Reading a nanobody's interface with FKBP9

The surface this nanobody covers is a pocket of aromatic and aliphatic side chains, bordered by loops and a rim of arginines and aspartates. It belongs to the FKBP-type domain of bovine FKBP9, a peptidyl-prolyl cis-trans isomerase. All structures here are computer models, and the binding outcomes are predicted from them, not measured.

Target sequence: GDFLRYHYNGTLLDGTFFDSSYSRNRTFDTYIGQGYVIPGIDEGLLGVCIGEKRRIVVPPHLGYGEEGRGNIPGSAVLVFDIHVIDFH

Starting nanobody: QVQLQESGGGLVQAGGSLRLSCAASGTIFKYFSTGWYRQAPGKERELVAGISPRGRTEYADSVKGRFTISRDNAKNTVYLQMNSLKPEDTAVYYCAVERGYITRDPDEYDYWGQGTQVTVSS

The predicted pose of the binder on its target:
């Protein structure tokens, strides 16, 4: 699978912030397509290009389901704004 | 669930060196970025150095040229070599894997060690 370096902001559908690589002042560097990220992101980043900004809307069944996780309530739709920095 | 254990802290005189180790109970550093963080009394925790799964490194300005982060995947261990230590480097040092809510993790989204004390005397 591809190895991506990217920044992201994560918000709930109503705009409530839940996570960001920018707030950590670090790119997020992960393998894609191998199940290390939530399914909605593994699918949503397919075909992405270096420098691309992409908004990925993740329904609950491709995110954290009815149970949620930490700051993410159950049955939440997640919105990720992704900025791809690099591939390897 | 993976556990992280720091070691190598202690008391050292200014100008001295220490090498911190962060051992993982499972294979995690190969797939997720790792950071060394520090927190001095009364201060906010700050990132000191980071290393990505493919070996890209980054450093806080305050430690550039003095500290080096490295990784041994075969030993599931990340290191922080700290040279030319100063009293302002005194802190509890933590290793951590910050995964965020973008990752698939059934237990926790971040893993943190318990920390190791570094004290630099003048």

Numbering runs sequentially along each chain, not by an antibody scheme. At the start, the binder's CDR3 puts Ile102 into the pocket with Tyr101 alongside, CDR1 rests on the target's Tyr31 and Tyr36, and CDR2 meets the target's Phe3, Arg26 and Asp29. Each trial changes the running best and is compared with it.

Does binding survive Y31N+E98D intact? No, it is predicted to weaken, and the starting design stays. In CDR1, Asn31 hydrogen-bonds to the target's Tyr36 but loses the old ring's contact with the target's Tyr31. In CDR3, the shorter Asp98 leaves the target's Arg24 for Phe28 and a salt bridge with Arg26. The new polar bonds apparently do not repay what is given up.

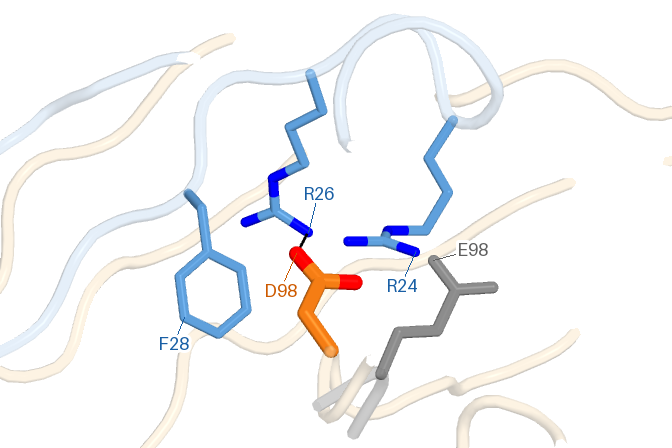
E98D beside the target's Arg24, Arg26 and Phe28, with the old side chain gray, the new one orange and target residues blue. Only one of the repeated predictions is pictured each time, with dashes for its possible hydrogen bonds; the text counts only contacts that most of the models share.

Does Y31W+I102W raise, lower or preserve binding? It lowers predicted binding sharply, leaving no reliable model of the complex. The binder's Tyr31 lay against the target's Tyr31 and Tyr36, while Ile102 nestled among the target's Tyr6, Tyr8, Phe28, Ile41 and Phe80. Tryptophan may be too bulky for that pocket, though either change could be responsible.

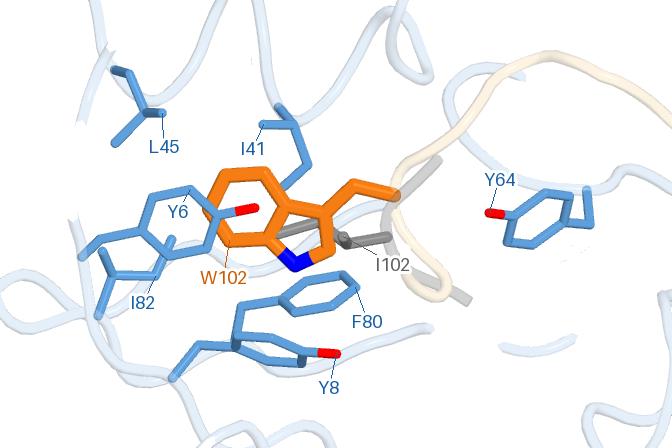
I102W among the target's Tyr6, Tyr8, Ile41, Tyr64 and Phe80.

Is F32L+R104M expected to enhance or reduce affinity? It is expected to reduce it greatly, and the binder finds no dependable placement. Phe32 in CDR1 rested on the target's Tyr36, and Arg104 in CDR3 bonded to that residue backbone to backbone while covering Val37 and Pro39. Losing a ring and a charge together may unsettle the grip on this loop.

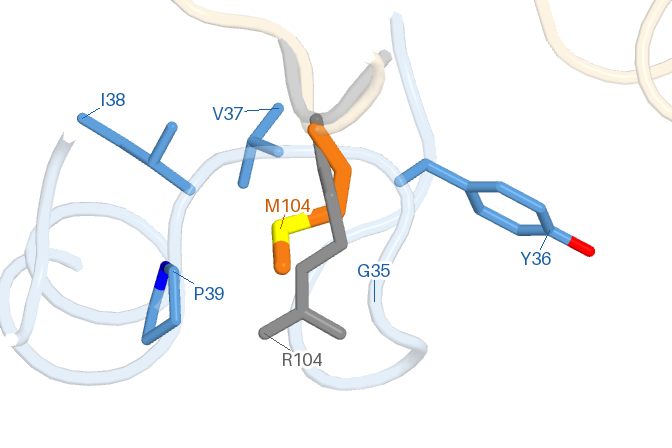
R104M by the target's loop from Gly35 to Pro39.

With F32Y+S52N, is binding tightened or loosened? Tightened, by the look of the model, and this becomes the running best. Tyr32 still leans on the target's Tyr36 and gains a hydrogen bond to its backbone. In CDR2, Asn52 hydrogen-bonds to the target's Asp29, which serine only touched, and reaches Phe3. The binder's Arg56 loses its salt bridge to that aspartate, but two well-placed donors plausibly outweigh the loss.

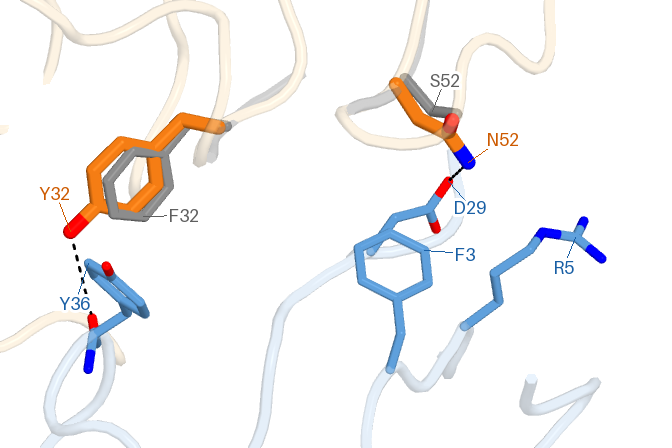
S52N and F32Y with the target's Phe3, Arg5, Asp29 and Tyr36.

Does binding come through P53Q+Y101L intact? No, it is predicted to weaken severely, with no trustworthy pose. Pro53 in CDR2 sat against the target's Phe3, and Tyr101 spread across the target's Phe18, Asp19, Arg69, Gly70 and Ile72. Leucine probably covers less of that broad patch, and glutamine gives up proline's rigidity.

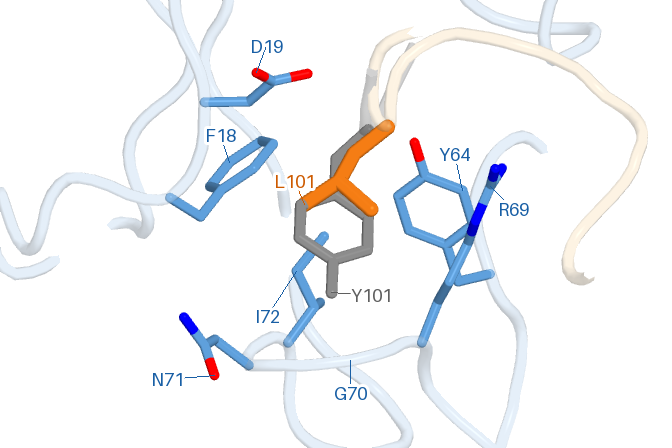
Y101L near the target's Phe18, Asp19, Arg69 and Ile72.

Does I102D+Y109I raise binding, lower it or leave it alone? It lowers it greatly in the prediction. Asp102 hydrogen-bonds to the target's Tyr6 but loses isoleucine's packing with Tyr8 and Ile41. Farther along CDR3, Ile109 touches the target's Arg69, where tyrosine had no lasting contact. Burying a carboxylate in a greasy pocket is the likelier cost.

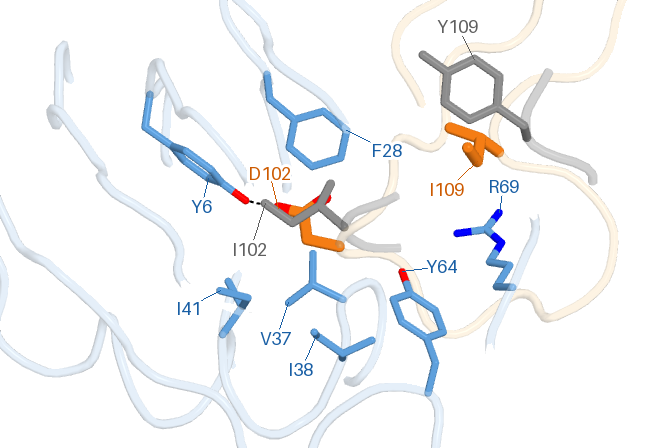
I102D and Y109I with the target's Tyr6, Phe28, Ile41 and Arg69.

Should R99L+P106A enhance or reduce affinity? It is expected to enhance it, and both CDR3 changes are carried forward. Leu99, like the arginine before it, only grazes the target's Phe28, and now also brushes Tyr8. Ala106 trades proline's packing on the target's Tyr64 and Arg69 for a backbone hydrogen bond to Arg69. These contacts explain little, although shedding a positive charge near an arginine-rich rim may help.

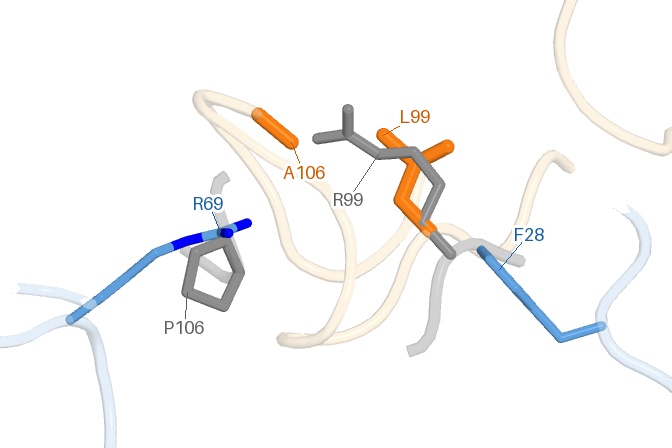
P106A and R99L near the target's Phe28 and Arg69, with the earlier binder overlaid on the variant's pose.

With S33F+E98D, does binding tighten or loosen? Seemingly neither, in the model, so the running best stands. Phe33 in CDR1 lies against the target's Arg26, which serine scarcely reached, and Asp98 forms salt bridges with the target's Arg24 and Arg26. Meanwhile the binder's Thr34 and Leu47 lose hold of that same Arg26, so gains and losses may cancel.

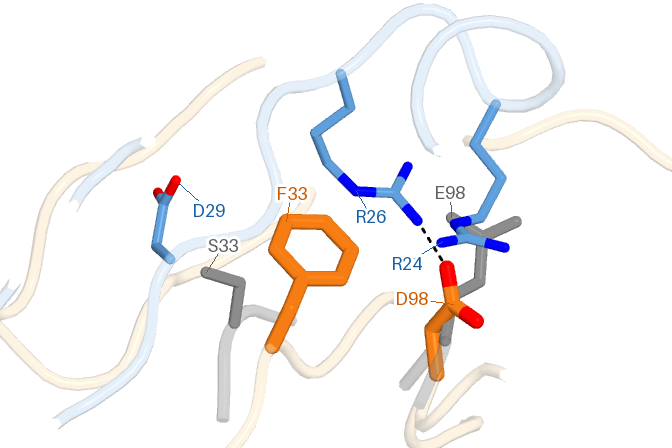
E98D and S33F with the target's Arg24, Arg26 and Asp29.

Does binding survive Y31L+L99W intact? No, the prediction is much weaker. Leu31 keeps contact with the target's Tyr36, but both it and the binder's Pro53 lose the target's Tyr31. Trp99 makes no lasting contact, where leucine at least brushed the pocket. The large ring might disturb CDR3, but the contacts alone do not explain so steep a fall.

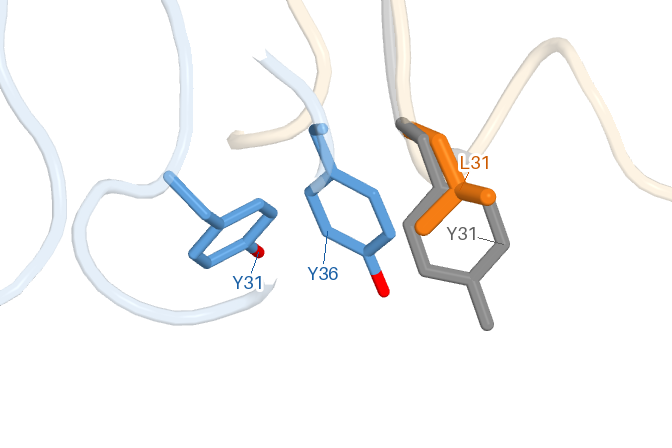
Y31L beside the target's Tyr31 and Tyr36.

Does T103V+R104V raise, lower or preserve binding? It lowers predicted binding. In CDR3, Val103 keeps threonine's backbone bonds to the target's Tyr64 and Arg69 and adds contact with Phe28. Val104 keeps the backbone bond to the target's Tyr36 but shifts from Gly35 and Pro39 to Tyr36 and Ile38. With those bonds intact, the loss may lie in arginine's reach or threonine's hydroxyl.

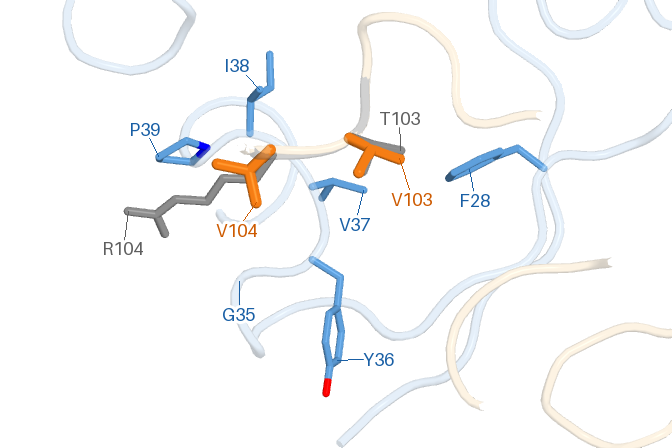
T103V and R104V with the target's Phe28 and its loop from Gly35 to Pro39.

Is Y101W+A106P expected to be affinity-enhancing or affinity-reducing? It is expected to be enhancing, and becomes the running best. Trp101 covers the same patch as tyrosine and gains a hydrogen bond to the target's Asn71, while its backbone bond to Tyr64 lapses. The restored Pro106 packs against the target's Tyr64 and keeps the backbone bond to Arg69. A broader ring and a stiffer loop could both contribute.

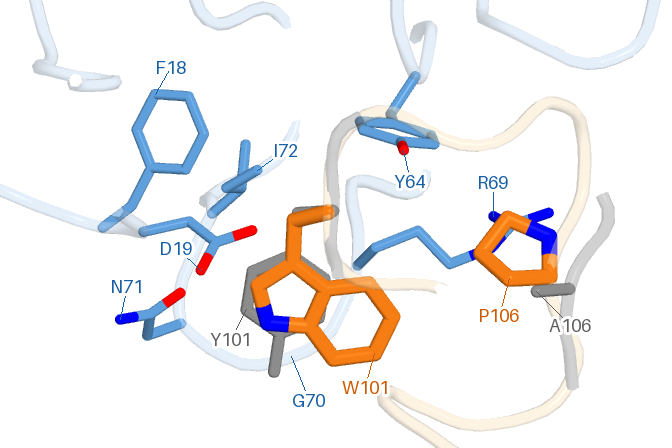
Y101W and A106P with the target's Phe18, Asp19, Tyr64, Arg69 and Asn71.

With E98D+D110L, is binding tightened or loosened? Loosened a great deal, by the look of the model. Asp98 pairs with the target's Arg24 instead of Arg26, while Leu110, late in CDR3, forfeits aspartate's salt bridge to Arg24. The binder's Asp105 also loses its bridge to the target's Arg69. Since E98D was tolerated alongside S33F, suspicion falls more on removing the charge at 110.

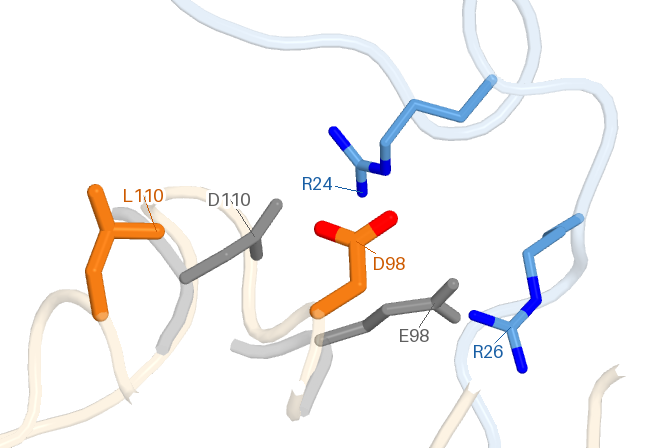
E98D and D110L near the target's Arg24 and Arg26.

Does binding withstand N52G+Y109L? No, it is predicted to weaken greatly. In the running best, Asn52 hydrogen-bonds to the target's Asp29 and Tyr109 to the target's Asp19. Glycine and leucine have no side-chain donor and hardly touch those aspartates, so the two lost bonds are a plausible cause.

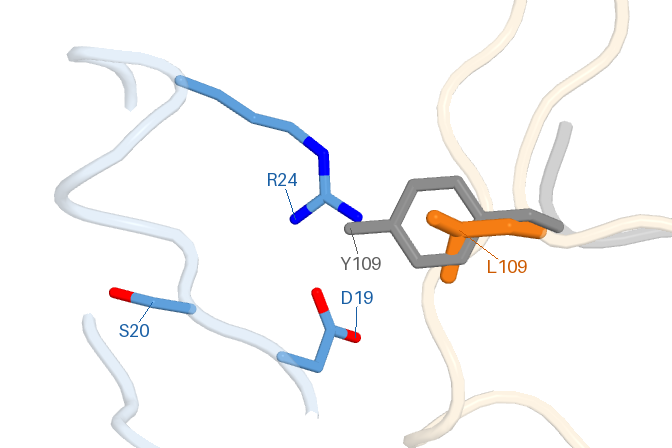
Y109L near the target's Asp19, Ser20 and Arg24.

Does T103R+Y109H raise, lower or preserve binding? It lowers it steeply in the prediction. Arg103 keeps threonine's backbone bond to the target's Tyr64, but its long, charged side chain adds no contact. His109 loses tyrosine's bond to the target's Asp19 and just skims Arg69. Histidine may be too short, and the added charge may sit poorly by the pocket.

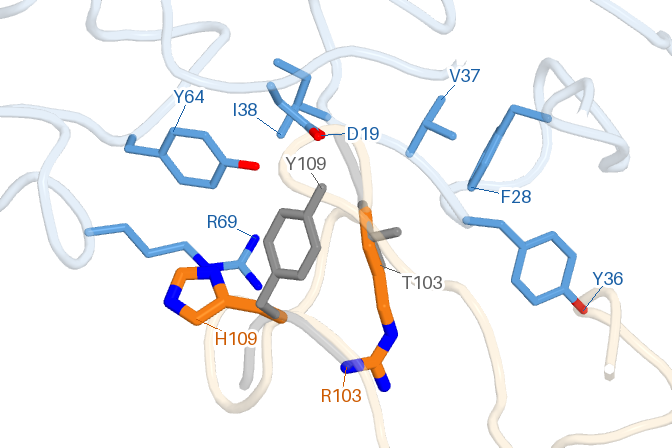
T103R and Y109H with the target's Asp19, Phe28, Tyr64 and Arg69.

Is Y31M+R56D expected to enhance or reduce affinity? It is expected to do neither, and is not kept. Met31 stays against the target's Tyr36 and swaps contact with the target's Tyr31 for a backbone bond to Thr30. In CDR2, Asp56 ends arginine's like-charge encounter with the target's Arg5 but forms no salt bridge, merely brushing Phe3. Relieved repulsion may offset lost packing.

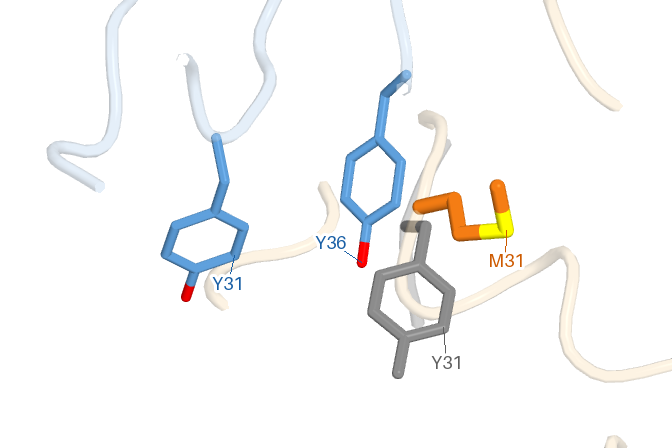
Y31M beside the target's Tyr31 and Tyr36.

With P53Y+E98Q, is binding tightened or loosened? Greatly loosened, it appears from the model, which yields no credible pose. Tyrosine replaces the compact proline that met the target's Phe3, and glutamine removes the charge that paired with the target's Arg26. Crowding, the lost salt bridge or both could be at work.

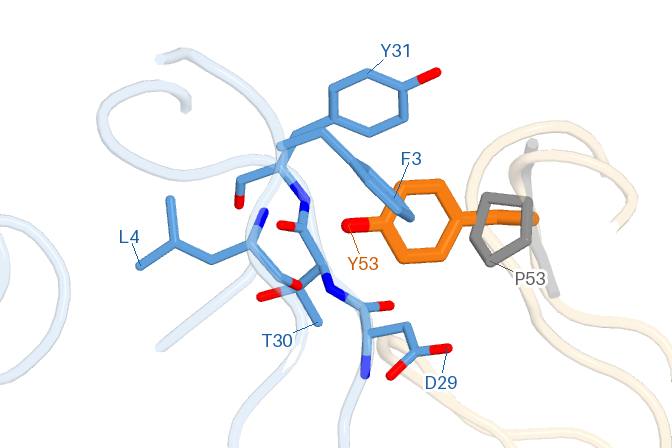
P53Y near the target's Phe3, Asp29 and Tyr31, with the variant overlaid on the earlier design's pose.

Does binding survive Y32F+L99Y intact? No, it is predicted to weaken sharply. Without its hydroxyl, Phe32 loses the bond to the target's Tyr36 backbone and lies against Phe28 instead. Tyr99, like leucine, only skims the target's Arg24 and Phe28, while the binder's Asp110 loses its bridge to Arg24. The result fits a useful hydroxyl at 32, but also a dislike of large rings at 99.

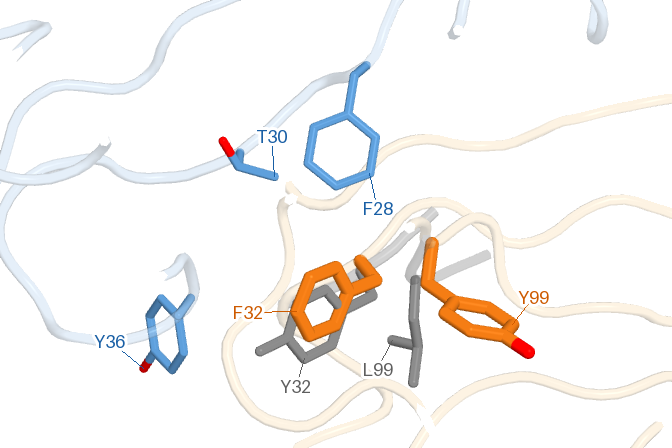
Y32F and L99Y with the target's Phe28, Thr30 and Tyr36.

The best design overall carries F32Y+S52N+R99L+Y101W. It is predicted to bind far better than the start, with a confidently modelled interface.

Final nanobody: QVQLQESGGGLVQAGGSLRLSCAASGTIFKYYSTGWYRQAPGKERELVAGINPRGRTEYADSVKGRFTISRDNAKNTVYLQMNSLKPEDTAVYYCAVELGWITRDPDEYDYWGQGTQVTVSS

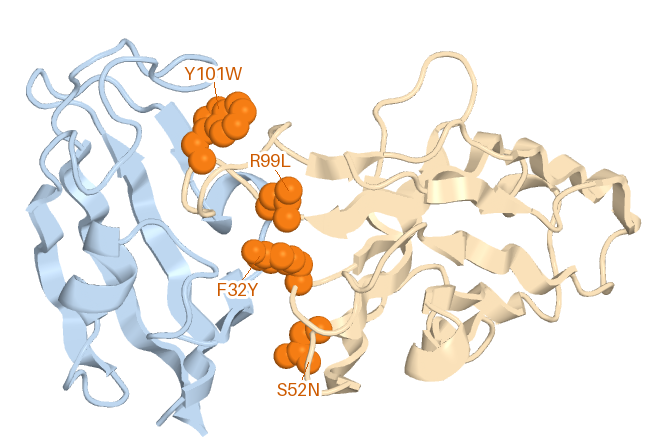
The whole final complex, with the target pale blue, the binder pale orange and side chains that differ from the start as orange spheres.

What does this target want from a binder? Changes came in pairs, so each preference is an inference. The predictions favor a CDR3 with a medium-sized hydrophobe, isoleucine, at 102 in the pocket and a broad aromatic, tryptophan, at 101 beside it. Threonine at 103 and arginine at 104 support backbone bonds to the target's Tyr64 and Tyr36, and leucine suits 99.

Around the rim, they favor hydrogen-bond donors in the binder: Tyr32 for the target's Tyr36 backbone, Asn52 for its Asp29 and Tyr109 for its Asp19. Acids at binder positions 98, 105 and 110 answer the target's Arg26, Arg69 and Arg24. Proline at 53 fits against the target's Phe3, and tyrosine at 31, or perhaps methionine, against its Tyr36.

The predictions argue against charge or extra bulk at 102, leucine at 101, large rings at 99, replacing the binder's Pro53, and stripping the rim-facing donors and acids.